# Side-chain swaps in a nanobody against a Bacillaceae acyltransferase

The target is an acyltransferase from Bacillaceae, or possibly one domain of it.

Target sequence: MHFELLLEAILGQREIIHELECSICGFNETYYRDPVTKQSIGRACKTCNFVQKFEGVKLAEERAS

Starting nanobody, numbered sequentially like the target: QVQLVESGGGSVQAGGSLRLSCAASGRTSSIYLMAWFRQAPGKERENVAVINWNSGRTYYAESVKGRFTISRDNAKNTVYLQMNSLKPEDTAVYYCAAYSASGNYFNLSLDNFYWGQGTQVTVSS

Co-folded model of the target and the binder:
Amino acid sequence: MHFELLLEAILGQREIIHELECSICGFNETYYRDPVTKQSIGRACKTCNFVQKFEGVKLAEERAS
Amino acid sequence: QVQLVESGGGSVQAGGSLRLSCAASGRTSSIYLMAWFRQAPGKERENVAVINWNSGRTYYAESVKGRFTISRDNAKNTVYLQMNSLKPEDTAVYYCAAYSASGNYFNLSLDNFYWGQGTQVTVSS
């Protein structure tokens, strides 16, 4: 119910890229991109009721700290 | 910190109208959603309406669709709930709520909302 409002509020207009196994609950989470720029913008898991907003940069760094 | 102050509650006859206001203050720049909830005696608190703070997109509970309208005035950091065609079953304490968050991870737990103190709405037949 409220999940779609959170998704719209945080990510705005969005296209689905794909779904992957959710790292928290093991069900599916959905990855999104900006429909105009095609840049990855975030992911969400409806089962866990969360949204993660990416910083809009594809230069993500892996950190071992 | 976000502080919310509701006003506009009162008593009205069935079929009447009331307009609730909720003024937000404090760190309002991180508000994503504003909402109205209500709680009738002996019942759980329920969401009535939600507005996306920036886009103005709205959501309504089925029990109030067509009768209630949520709106905003971002210049005043205020949301409104216009309640028309009121029924006795609308009698409740109405709470203003704000979803405010920072960072990149967002969860819709009610613990992540800021709450007003509530305003009583009483609809008599």

All structures and binding effects described here were computed, not measured in a laboratory.

## CDR2 and CDR3 on the target's helix and strand

The first variant, R57K in CDR2, left predicted binding essentially unchanged from the parent, the best design so far. The binder's Arg57 had rested against target Glu8, and lysine kept that contact while forming a salt bridge. A salt bridge exposed to water often gains little, which may apply here. The starting design remained the parent.

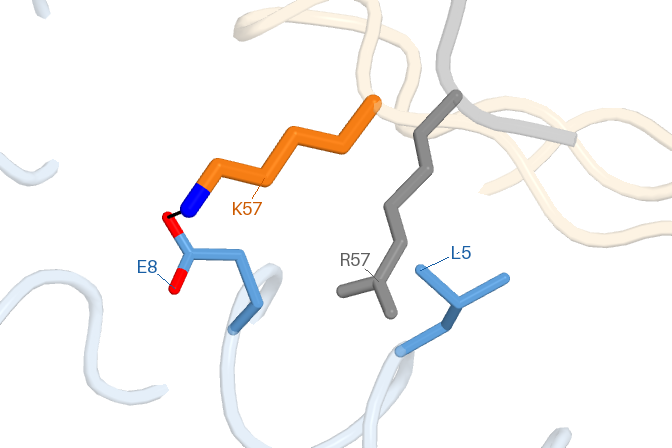
R57K near target Leu5 and Glu8, with the old side chain in gray, the new one in orange and target residues in blue. Here and below, any dashes link polar atoms that lie close in one sampled model; the text goes by what most predictions agree on, which may be fewer bonds.

With F106Q in CDR3, predicted affinity fell sharply. The binder's Phe106 had packed against target Ile10 and Val51 and made a backbone hydrogen bond with Val51. The glutamine variant could not be placed reliably on the target. A polar amide is probably a poor substitute for a ring between these hydrophobic side chains.

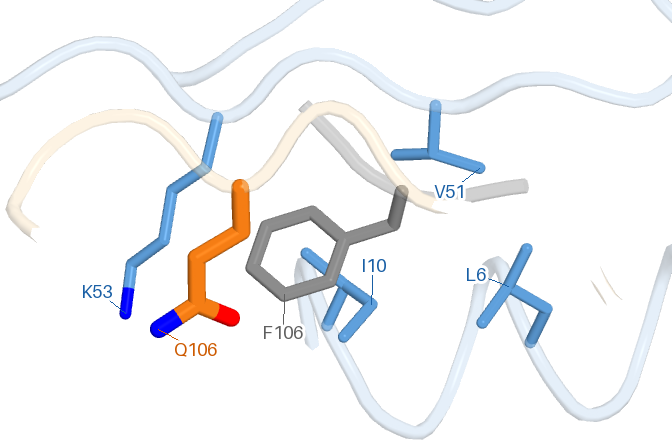
F106Q, with the variant laid onto the earlier design's pose, near target Leu6, Ile10, Val51 and Lys53.

Y99L, also in CDR3, came out behind in the prediction. The binder's Tyr99 had touched Leu6 on the target's N-terminal helix, whereas the leucine variant had no dependable binding pose. The larger ring may have been needed to reach the helix or to support the loop.

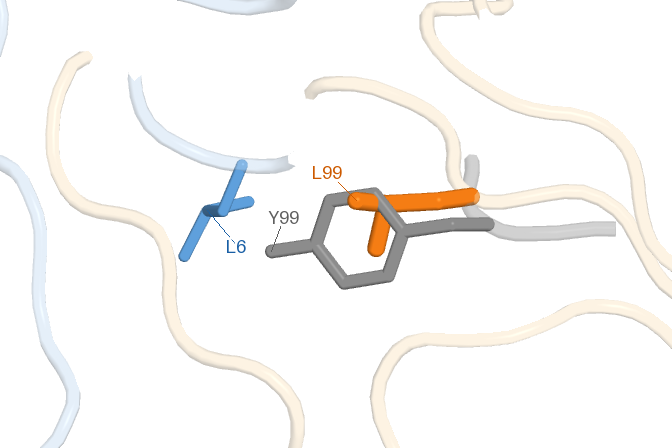
Y99L shown with target Leu6.

Predicted binding held steady with L108P in CDR3. Like leucine, proline packed against target Phe3 and Leu6, and it added a contact with Asn49 and a backbone hydrogen bond to His2. The site apparently tolerated a compact nonpolar ring, but the swap was not kept.

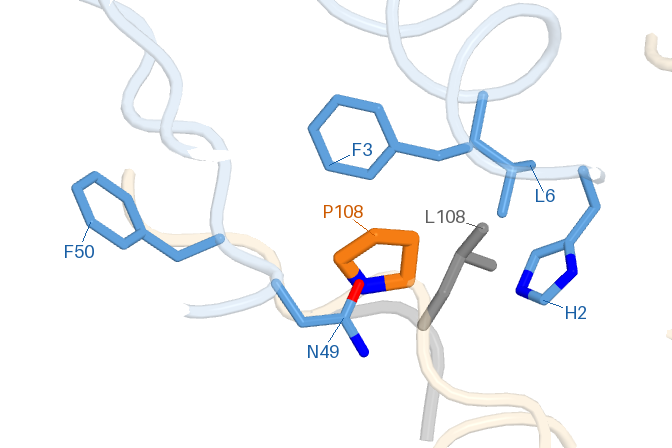
L108P among target His2, Phe3, Leu6, Asn49 and Phe50.

S55A in CDR2 improved predicted binding. Neither serine nor alanine made a lasting contact with the target, and the binder's nearby Arg57 stopped packing against target Glu8. The contacts do not explain the gain, though an effect on loop shape is possible. This variant became the parent.

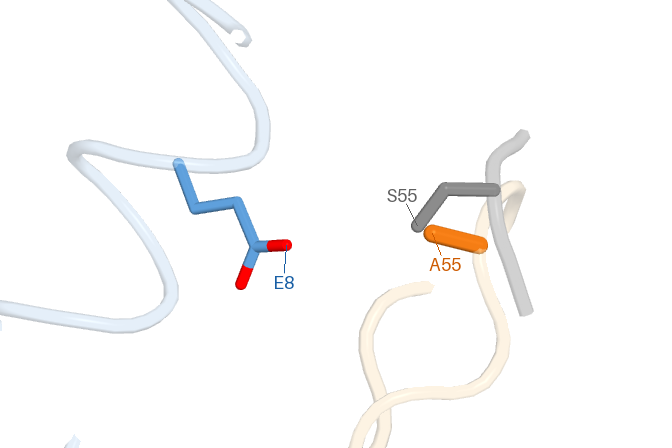
S55A shown with target Glu8.

Predicted affinity rose again with L108V. In this parent, Leu108 touched target His2 and Leu6 and shared a backbone hydrogen bond with Asn49. Valine kept that bond, packed against target Phe3, Leu6, Asn49 and Val51, and hydrogen-bonded to His2 through its backbone.

Elsewhere on the binder, Ser109 reached target Asn49, and Leu110 and Phe113 reached His2, while Arg57 lost a contact with Leu5. The shorter side chain may have let CDR3 settle closer. L108V was carried forward alongside S55A.

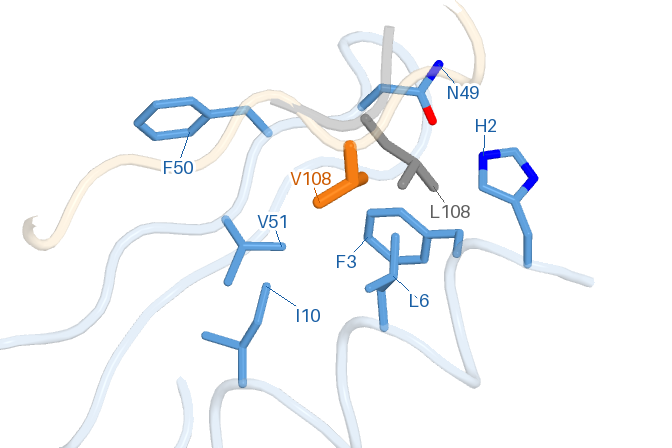
L108V among target His2, Phe3, Leu6, Ile10, Asn49, Phe50 and Val51.

F106Y came out far behind this parent in the prediction. Phe106 had been packed against target Ile10, Val51 and Lys53, but the tyrosine variant gave no trustworthy pose. The added hydroxyl may have been hard to accommodate in this particular parent, although without a pose the cause remained uncertain.

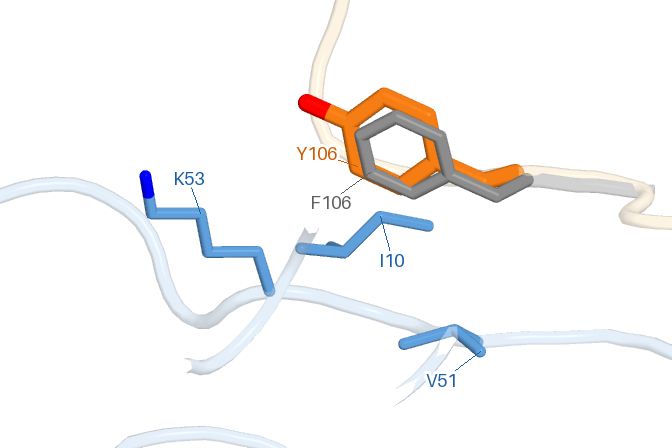
F106Y near target Ile10, Val51 and Lys53.

## The surface around target Ala9 and the neighboring strand

N52K in CDR2 raised predicted affinity. The binder's Asn52 had simply rested on target Ala9. Lysine kept that contact, hydrogen-bonded to the Ala9 backbone and formed a salt bridge with target Glu61. Its length and positive charge probably suited a site offering both a backbone carbonyl and an acidic side chain.

The wider interface shifted too. Framework residues Phe37 and Asn47 met target His2, and Asn47 also met Leu5. Meanwhile the binder's Tyr32 drew back from target Ala9 and Ile10, and Arg57 lost a salt bridge with Glu8. The parent now carried N52K/S55A/L108V.

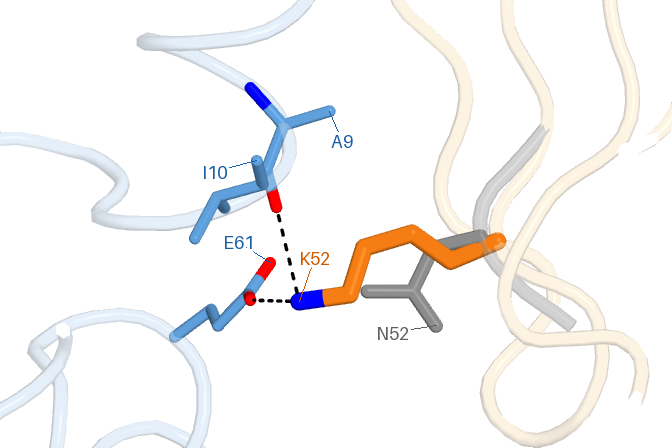
N52K, with the old binder laid onto the new pose, near target Ala9, Ile10 and Glu61.

Y105F in CDR3 made no appreciable difference to predicted binding. Tyrosine had packed against target Phe50 and Gln52 and hydrogen-bonded to Gln52, while phenylalanine retained only the packing on Gln52. The hydrogen bond therefore seemed dispensable, but the parent kept its tyrosine.

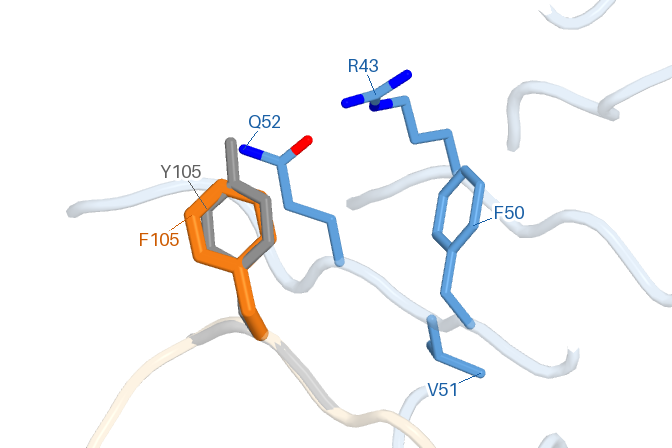
Y105F beside target Arg43, Phe50, Val51 and Gln52.

Predicted binding was reduced by Y32D in CDR1. By now Tyr32 only grazed target Ala9 and Ile10. Aspartate made no persistent contact, although the binder's Val50 gained one with Ala9. So little lost contact hardly explains the drop. A negative charge may be unwelcome near this nonpolar patch, or the ring may have supported the binder's own loops.

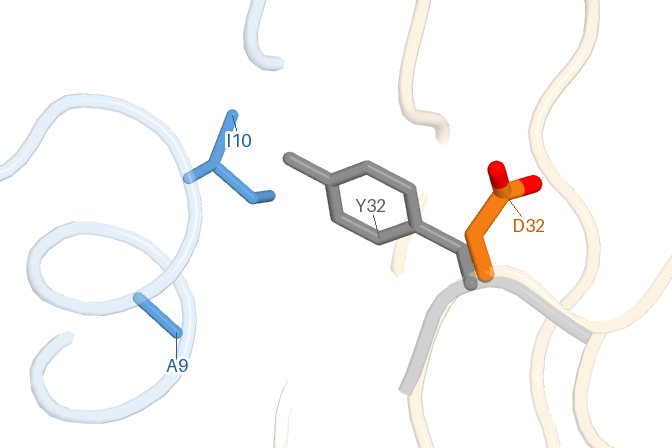
Y32D near target Ala9 and Ile10.

F106Y, made this time in the parent carrying Lys52, left predicted affinity about level and was not adopted. Tyrosine reproduced phenylalanine's packing on target Ile10 and Val51 and its backbone hydrogen bond with Val51. The same swap had been very costly in the earlier prediction, so tolerance of the hydroxyl seemed to depend on the rest of the interface. A result from one parent need not transfer to another.

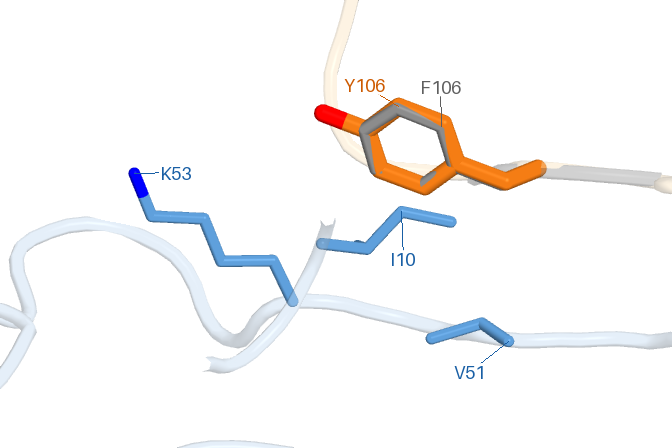
F106Y in the Lys52 parent, with target Ile10, Val51 and Lys53.

R57H came out even with the parent in the prediction. The binder's Arg57 now formed a salt bridge with target Glu61, and histidine replaced it with a hydrogen bond while staying packed against that residue. Together with R57K, this suggested that the position did not specifically need arginine, though arginine stayed.

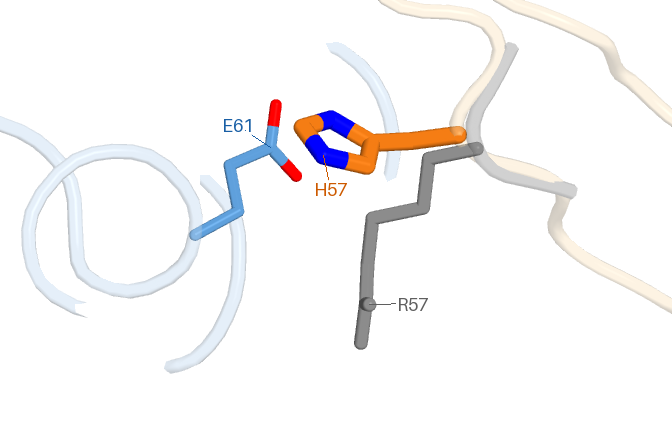
R57H beside target Glu61.

## CDR3 along the strand from target Asn49 to Lys53

Reversing an earlier swap with V108L left predicted binding unchanged. Leucine kept valine's backbone hydrogen bonds to target His2 and Asn49 and its packing on Phe3, Leu6 and Asn49, and it also reached Ile10. Valine's earlier advantage thus seemed specific to the parent that lacked Lys52. The parent retained Val108.

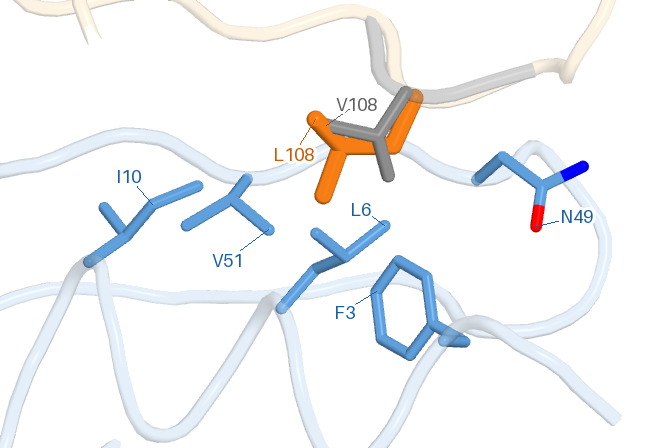
V108L among target Phe3, Leu6, Ile10, Asn49 and Val51.

N104G was also neutral for predicted affinity and was not carried forward. Glycine gave up asparagine's packing against target Lys53 but preserved the backbone hydrogen bond to it. Pairing with a strand uses main-chain atoms, which probably explains why this side chain could be removed at no evident cost.

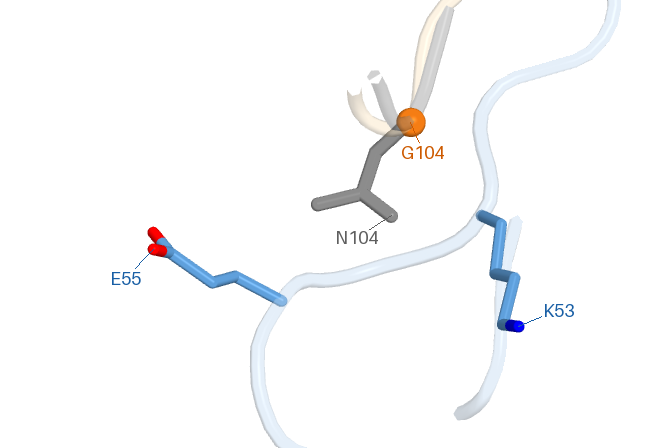
N104G near target Lys53 and Glu55.

Predicted affinity fell with F106L. Leucine still touched target Ile10 and made the backbone hydrogen bond with Val51, but it lost phenylalanine's packing against Val51. Hydrophobicity alone appeared insufficient, perhaps because a broad ring was needed to span the target's helix and strand.

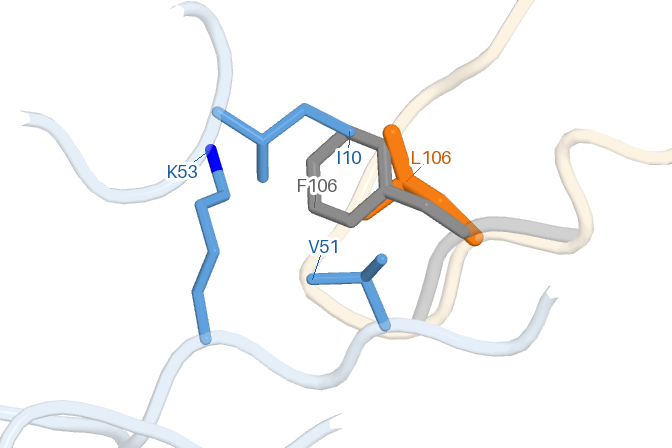
F106L beside target Ile10, Val51 and Lys53.

The Y105Q variant matched the parent in predicted binding without displacing it. Glutamine lay against target Phe50 and Gln52, as tyrosine had, but lacked the hydrogen bond to Gln52. Unlike its neighbor at 106, this binder position did not seem to need an aromatic ring.

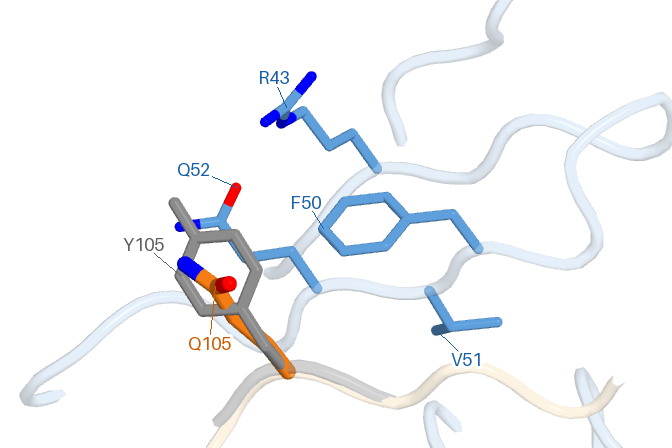
Y105Q beside target Arg43, Phe50, Val51 and Gln52.

F106I greatly reduced predicted binding. Isoleucine kept the contact with target Ile10 and the backbone bond with Val51, and it touched Lys53, but like leucine it no longer packed against Val51. The contacts do not show why it fared worse than leucine. Branching close to the backbone may have made it a more awkward fit.

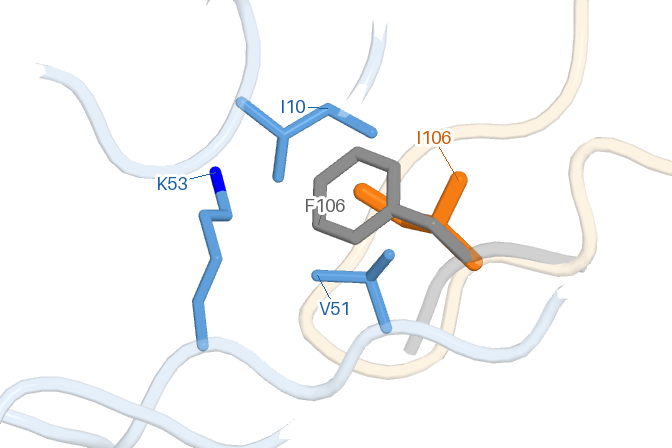
F106I beside target Ile10, Val51 and Lys53.

## The two flanks: target Glu8 and Gln52

Y59R in CDR2 came out behind in the prediction. The binder's Tyr59 had lain across target Leu5, Glu8 and Ala9 and hydrogen-bonded to Glu61. Arginine contacted only Glu8, forming a salt bridge, and the binder's Lys52 lost its hydrogen bond to the Ala9 backbone. The new charge pair apparently could not repay the lost packing and hydrogen bonds.

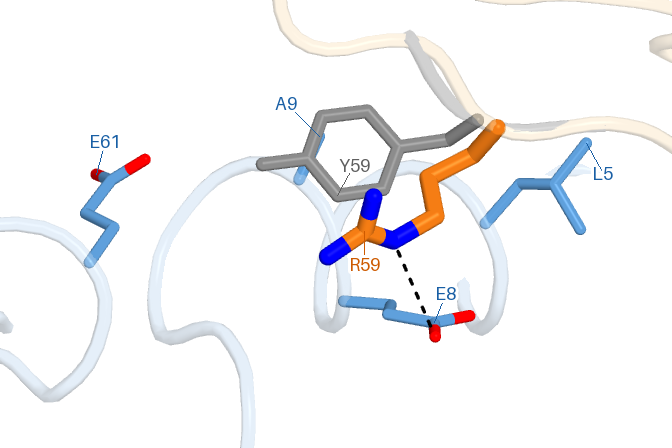
Y59R among target Leu5, Glu8, Ala9 and Glu61.

With Y105N, predicted binding was unchanged, and so was the parent. Asparagine touched target Phe50 but lost both the packing and the hydrogen bond that tyrosine made with Gln52. Those interactions evidently contributed little in the model.

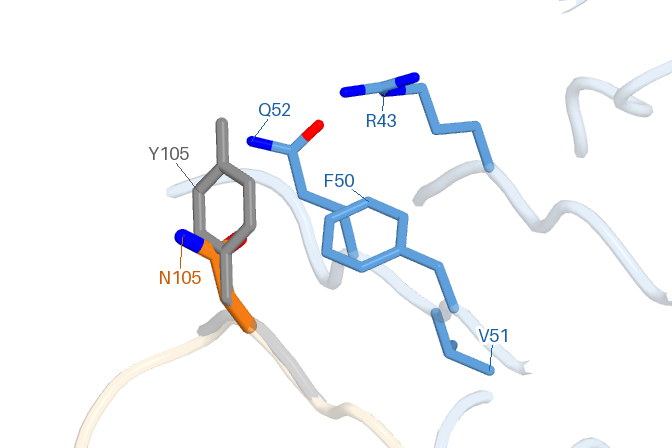
Y105N beside target Arg43, Phe50, Val51 and Gln52.

## The interface as a whole

The best design overall was N52K/S55A/L108V. It came out far ahead of the starting nanobody in the prediction, and its interface was modelled with moderate confidence.

Final sequence: QVQLVESGGGSVQAGGSLRLSCAASGRTSSIYLMAWFRQAPGKERENVAVIKWNAGRTYYAESVKGRFTISRDNAKNTVYLQMNSLKPEDTAVYYCAAYSASGNYFNVSLDNFYWGQGTQVTVSS

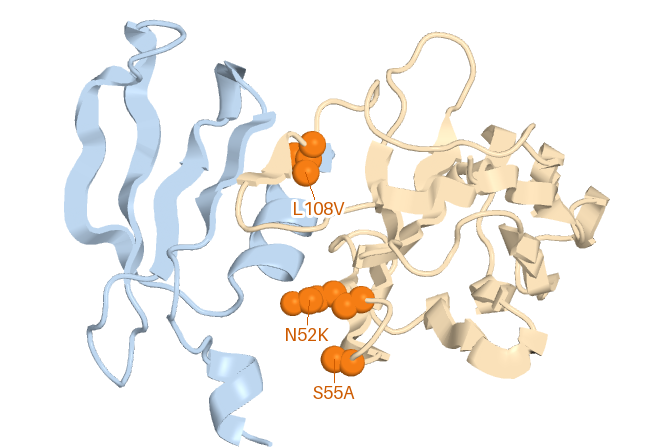
The whole final complex, with the target in pale blue, the binder in pale orange and the side chains that differ from the start as orange spheres.

For this target, the predictions favor a CDR3 that pairs its backbone with target Asn49, Val51 and Lys53 while covering the adjacent hydrophobic surface. Binder position 106 was the most demanding of those tested, needing an aromatic ring against target Ile10 and Val51. Phenylalanine was the dependable choice, and tyrosine was tolerated only in the parent with Lys52. Position 108 suited a nonpolar side chain against target Phe3 and Leu6, with valine and leucine equivalent in the final background.

In CDR2, the predictions favor lysine at 52, reaching the target's Ala9 backbone and Glu61, and tyrosine at 59, lying across the helix. Alanine at 55 helped without a clear contact to account for it. Binder positions 57, 104 and 105 accepted every swap tried, and so look like the places with the most freedom.

The predictions argue against glutamine, leucine or isoleucine at binder position 106, and against trading Tyr59 for arginine to gain a salt bridge. They also favor keeping Tyr32 over aspartate and Tyr99 over leucine, even though neither tyrosine was a steady contact in the final model.